# Minibinder mutations against a YchJ-like NTF2-like domain protein

How can a small protein satisfy a site that mixes strand backbone, charged side chains and aromatic rings? Polar groups need new partners when they leave water, while nonpolar surfaces need a close fit. This is the problem posed by the target, a YchJ-like middle NTF2-like domain-containing protein from Gammaproteobacteria.

Target sequence: MSQTCPCGTGLDYNDCCGRFLDQGAYPQRADLLMRSRFTAYVRRNRTYLIKTWHPDTCPALTENDLNGTEWLTLEVITHHSGLKKATVEFKAWYQTPQGAQCHHERSLFKKVKNRWVYLNPIAE

Starting minibinder, 91 residues: MRYIYNFKLTNEKGESTTLSLRQKRDGNYESRSDSYNPYIGLIMKVILIFLDLVSKGNPTPEEIKNEVIRRLKKKGITVDVEVGKEPVYHD

Co-folded model of the target and the binder:
Amino acid sequence: MSQTCPCGTGLDYNDCCGRFLDQGAYPQRADLLMRSRFTAYVRRNRTYLIKTWHPDTCPALTENDLNGTEWLTLEVITHHSGLKKATVEFKAWYQTPQGAQCHHERSLFKKVKNRWVYLNPIAE
Amino acid sequence: MRYIYNFKLTNEKGESTTLSLRQKRDGNYESRSDSYNPYIGLIMKVILIFLDLVSKGNPTPEEIKNEVIRRLKKKGITVDVEVGKEPVYHD
């Protein structure tokens, strides 16, 4: 039985984002972190989202905040990494009564204590 | 004619974010946010309200603004909302 990872790689979940969500590994690149965070939204994994959020920008995230959107899949468009900052541009697809819709974001990531964490969206 | 709707959302702390919703050729919308936004839950709530409104009529920016504020207030969320509407010039 295979379970395709929702993050858009086409890989089995356990060989993809499951490494980070369930198996104790940490993403070594910002684009991998972004994919894992999307999968955490799909799975309503609040603890992982908080763990991977920059402490200066992490919201008071509630379980209710996670229950309102039926996320479908992620399309990573491009990413760029410096030594301490990275950007990932993506489209996140979600289901509505009006059909599948898309949220497009360019996200800023920072390296804190040698780990990538999500900071905030940025302008194009 | 297809349109882009631009939102500015300001919370009670005075923190603002921008959200745009661009109508695609197939009638669906692509949303973007591009400023410091500490709260993805708010953005998605506004998007879903917008999509509901435009699916049921042809609301003006003022009607969208008022209805977003009203529905969010029913959920205990107070935000100031500015809405603009511009034609799509390029896909």

All structures and effects described here are computed predictions, plausible but unverified by measurement. Each candidate carries one mutation in the binder and is compared with the reference, the best design so far.

## Tyr29 to Asn

Would Tyr29 to Asn make a stronger or a weaker candidate?

Prediction: Far weaker, it seems. In the starting design, Tyr29 on the binder's third strand hydrogen-bonds through its backbone to target Gln101 and Cys102. With Asn, the binder cannot be placed reliably, so contacts cannot explain the loss.

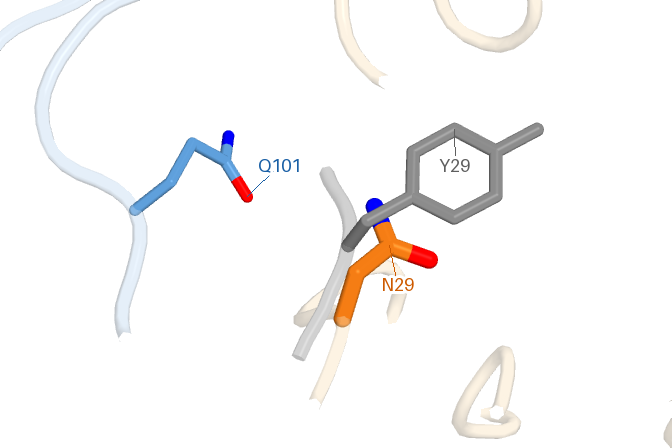
Tyr29 to Asn near target Gln101, with the old side chain gray, the new one orange and the target blue. These views use one predicted model apiece and draw its polar contacts as dashes; a bond that most other predictions lack is treated as absent in the text.

## Arg32 to Gln

Does Arg32 to Gln give tighter binding than the reference?

Prediction: No, binding is expected to weaken. On the third strand, Arg32 forms a salt bridge with target Glu124 and a hydrogen bond to target His104. Gln still touches His104 but makes neither bond, and binder Tyr39 loses its hydrogen bond to target Asp65. These losses may together explain the drop.

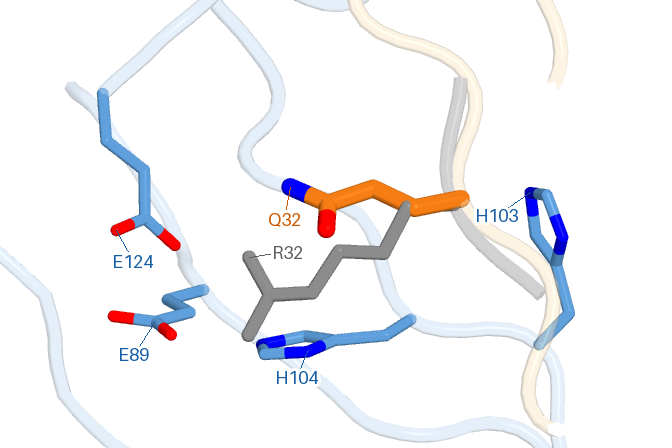
Arg32 to Gln, with target Glu89, His103, His104 and Glu124.

## Pro38 to Arg

Is the Pro38 to Arg candidate predicted to bind more strongly?

Prediction: Yes, it appears to. Pro38, in the binder's first helix, only grazes target Thr57 and Pro59. Arg hydrogen-bonds to the Thr57 backbone and rests against Pro59. The binder also shifts, bringing its Tyr36 against target Trp71 and His103 while its Tyr39 leaves target Asp65. The gain may owe more to removing the rigid proline than to adding Arg. This candidate becomes the reference.

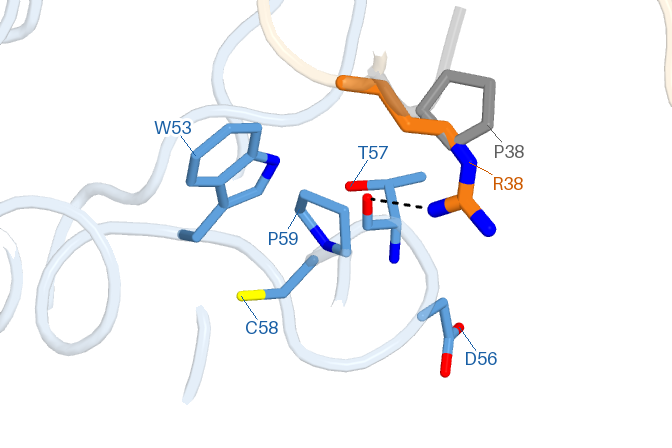
Pro38 to Arg, with target Trp53, Asp56, Thr57, Cys58 and Pro59.

## Tyr29 to Phe

Which tag fits Tyr29 to Phe: better, worse or tie?

Prediction: Tie. Phe keeps the backbone hydrogen bonds to target Gln101 and Cys102, and the hydroxyl seems dispensable. The reference retains Tyr.

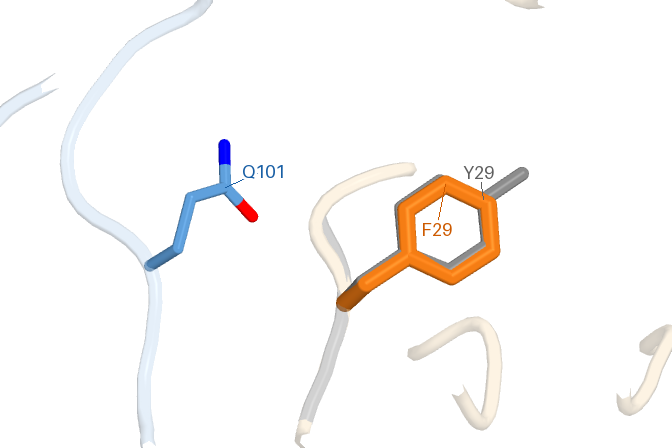
Tyr29 to Phe beside target Gln101.

## Gly41 to Thr

Is the Gly41 to Thr candidate the better binder here?

Prediction: No, it is predicted to be far worse. Gly41, in the first helix, sits at the edge of contact with target Asp65. Thr presses against that residue, but binder Tyr29 loses its backbone bond to target Cys102, and binder Tyr36 leaves target Trp71. Despite some new packing elsewhere, the branched side chain probably prevents the helix from seating properly.

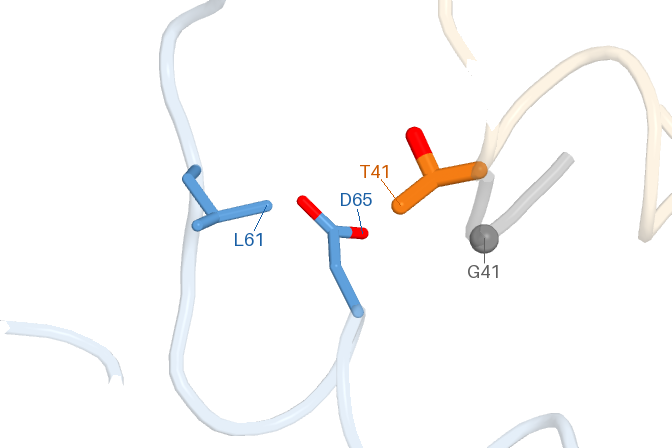
Gly41 to Thr, with target Leu61 and Asp65.

## Ser35 to Thr

If Ser35 to Thr is introduced, is binding predicted to drop?

Prediction: Yes, sharply. Either side chain in this binder loop only brushes target Pro121, so the local contacts offer no explanation. Elsewhere, binder Tyr36 leaves target Trp71 and His103, and binder Tyr29 unpairs from target Cys102. The added methyl may reshape the loop joining strand and helix.

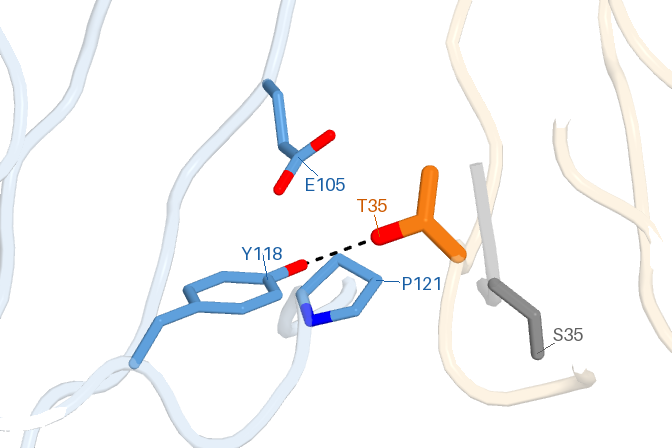
Ser35 to Thr, with target Glu105, Tyr118 and Pro121.

## Arg32 to Tyr

Would Arg32 to Tyr strengthen or weaken binding?

Prediction: Weaken it greatly, it seems. Tyr preserves the hydrogen bond and packing with target His104 but gives up the salt bridge and packing with target Glu124. Gln also lacks the charge and costs less, so the stiff, bulky ring may add a penalty of its own.

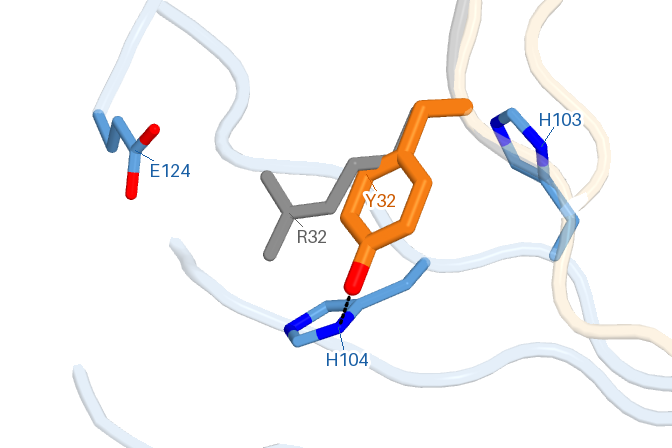
Arg32 to Tyr, with target His103, His104 and Glu124.

## Glu30 to Leu

Does the Glu30 to Leu candidate bind more tightly than the reference?

Prediction: No, modelled binding is much weaker. Glu30, on the third strand, pairs its charge with target Lys91 and hydrogen-bonds to target His104. A Leu side chain can do neither, which may be why no dependable bound arrangement emerges.

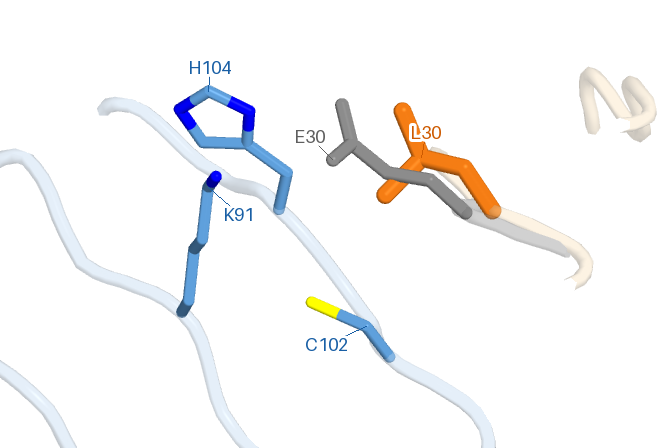
Glu30 to Leu, laid onto the earlier design's pose, with target Lys91, Cys102 and His104.

## Tyr36 to Phe

Is Tyr36 to Phe predicted to strengthen binding?

Prediction: Yes, binding appears stronger. Both rings, at the start of the first helix, lie against target Trp71 and His103. Binder Glu30 gains contact with target Cys102, and binder Asn37 trades a hydrogen bond to target Glu105 for one to target Arg37. Dropping the hydroxyl may spare the cost of burying a polar group. Phe36 joins Arg38 in the reference.

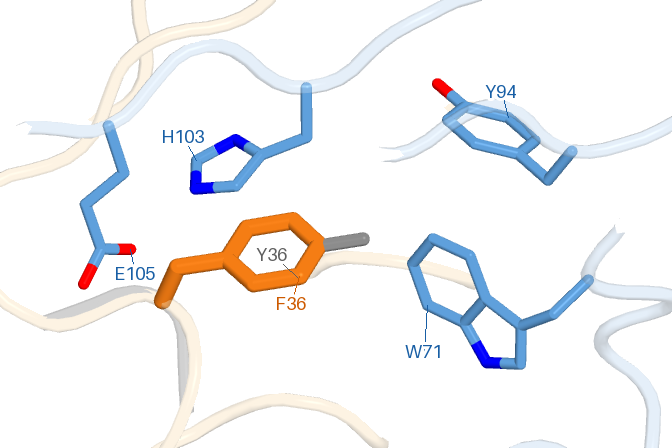
Tyr36 to Phe, with target Trp71, Tyr94, His103 and Glu105.

## Tyr29 to Leu

Is Tyr29 to Leu better, worse or a tie?

Prediction: Worse, by a wide margin. The backbone bonds to target Gln101 and Cys102 survive, but neighbouring binder Asn28 loses its hold on Gln101. With Phe tolerated and both Asn and Leu costly, an aromatic ring seems to matter here, perhaps by bracing the strand.

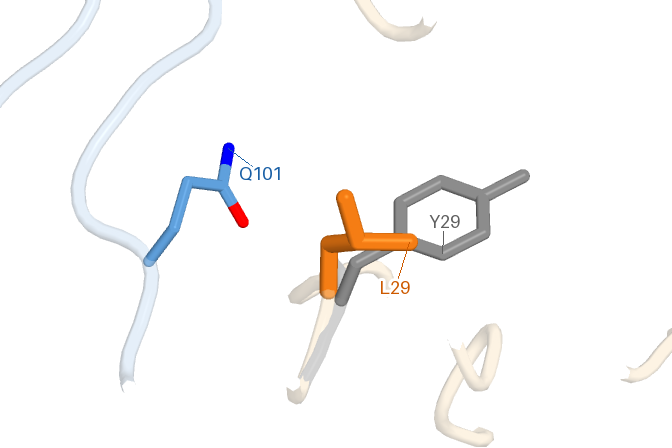
Tyr29 to Leu beside target Gln101.

## Arg32 to Gln, alongside Phe36 and Arg38

Does Arg32 to Gln tighten binding in the current reference?

Prediction: No, computed binding is essentially unchanged. Gln again gives up the salt bridge to target Glu124 and the hydrogen bond to target His104, this time without evident cost. The value of those bonds apparently depends on the rest of the interface. Arg32 stays.

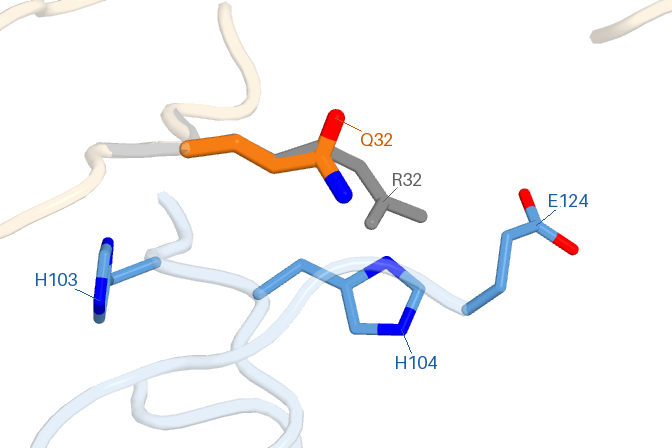
Arg32 to Gln, with target His103, His104 and Glu124.

## Ser31 to Asn

Does Ser31 to Asn make the better binder?

Prediction: No, a far worse one is predicted. Ser31, on the third strand, pairs backbone to backbone with target Cys102 and His104 and hydrogen-bonds to target His103. Asn keeps only a bond to His103. Binder Tyr29 also loses its backbone bonds, and binder Glu30 its salt bridge, suggesting that the larger side chain pries the strands apart.

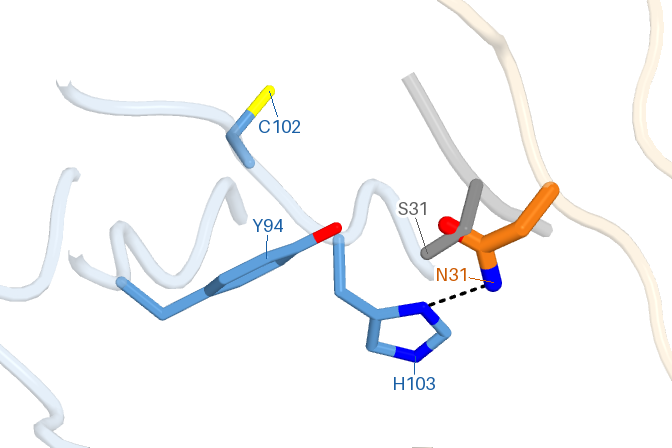
Ser31 to Asn, with target Tyr94, Cys102 and His103.

## Ser31 to Ile

Suppose Ser31 to Ile is introduced: is binding expected to fall?

Prediction: Yes, steeply. This candidate has no trustworthy placement on the target. Ile lacks the hydroxyl that Ser offers target His103 and, like Asn, is probably too large for the paired strands to accommodate.

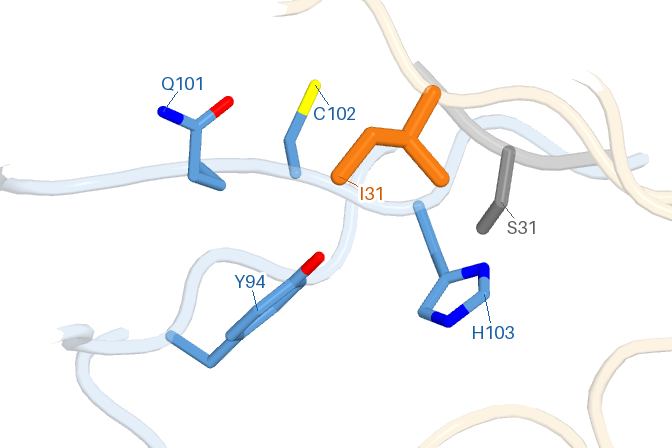
Ser31 to Ile, with target Tyr94, Gln101, Cys102 and His103.

## Asn37 to Trp

Would Asn37 to Trp give a stronger or a weaker candidate?

Prediction: Stronger, it seems. Asn37, in the first helix, hydrogen-bonds to target Arg37, Tyr41 and Tyr118. Trp gives up those bonds but keeps the packing against target Tyr41, Trp53 and Tyr118, and extends it to Met34, Trp71, Phe90, Ala92 and His103. It also hydrogen-bonds to target Glu105. The large indole appears to fill an aromatic pocket that Asn only partly occupies. Trp37 enters the reference.

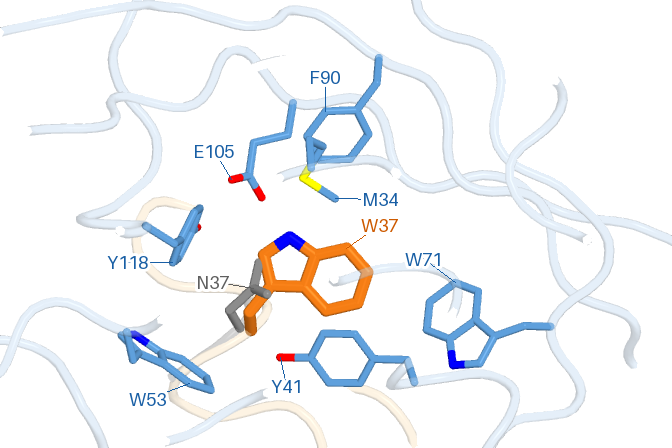
Asn37 to Trp, with target Met34, Tyr41, Trp53, Trp71, Phe90, Glu105 and Tyr118.

## Arg38 to Ala

Does Arg38 to Ala give tighter binding than the reference?

Prediction: No, binding is expected to stay level. With Trp37 present, binder Arg38 leans on target Thr57 and Pro59 but no longer hydrogen-bonds to Thr57. Ala keeps the Pro59 contact, so the long, charged side chain seems to add little. The reference is unchanged.

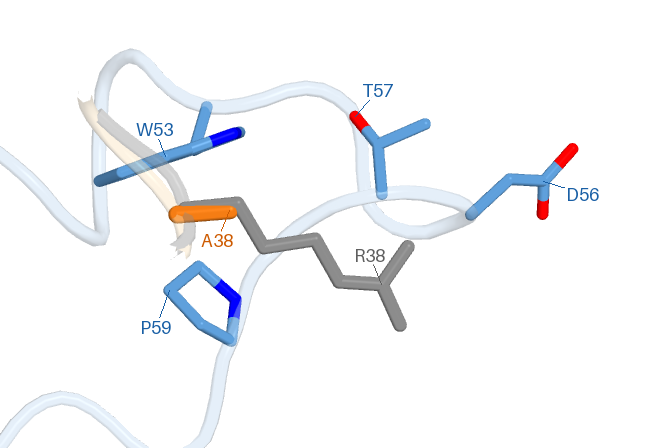
Arg38 to Ala, with target Trp53, Asp56, Thr57 and Pro59.

## Arg38 to Val

Is the Arg38 to Val candidate predicted to bind more strongly?

Prediction: No, it appears comparable. Val makes only glancing contact with target Trp53, Thr57 and Pro59, while binder Ile40 regains contact with target Tyr41. Such tolerance fits the idea that the earlier gain here comes from removing proline. Arg38 stays.

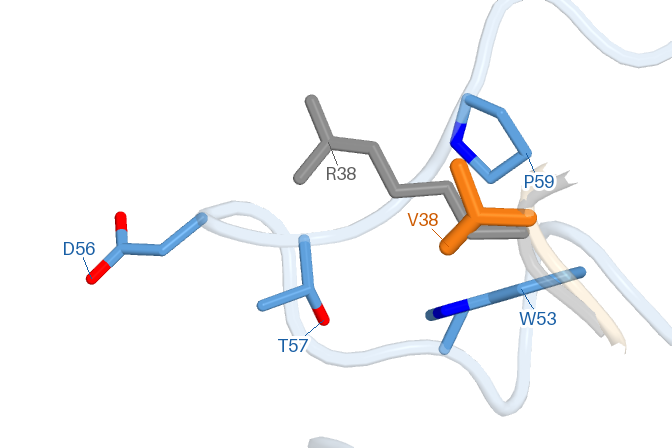
Arg38 to Val, with target Trp53, Asp56, Thr57 and Pro59.

## Tyr36 to Phe, Asn37 to Trp and Pro38 to Arg together

The best design overall carries these three mutations. Its interface is modelled with confidence, and it is predicted to bind far better than the start.

Final sequence: MRYIYNFKLTNEKGESTTLSLRQKRDGNYESRSDSFWRYIGLIMKVILIFLDLVSKGNPTPEEIKNEVIRRLKKKGITVDVEVGKEPVYHD

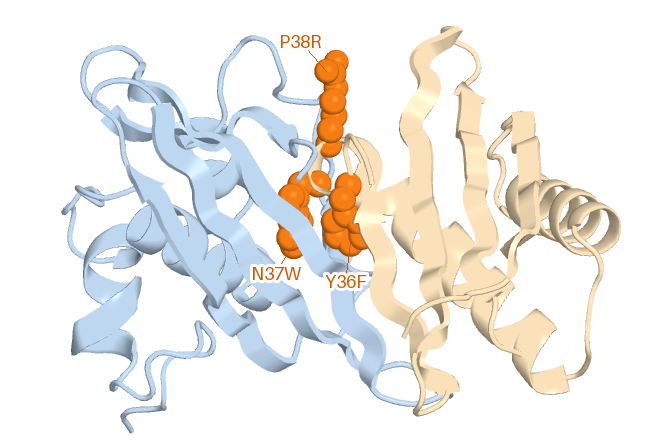
The final complex, with the target pale blue, the binder pale orange and the side chains that differ from the start as orange spheres.

## What does this target want from a binder?

The predictions favor a binder strand paired with the target's backbone at Cys102 and His104. Along that strand, they favor an aromatic ring at position 29, Glu at 30 facing target Lys91, and a small Ser at 31. Arg at 32 reaches target Glu124, though Gln matches it in one of two settings.

They also favor a binder helix that presents Phe at 36 to target Trp71 and His103 and sets Trp at 37 into the aromatic pocket. Binder position 38 accepts Arg, Ala or Val.

In the binder, the predictions argue against nonaromatic residues at 29, Leu at 30, larger side chains at 31, Tyr at 32 and Pro at 38. They also disfavor Thr in place of Ser35 or Gly41: these small residues hardly meet the target, yet enlarging either appears to disturb both the strand pairing and the helix packing.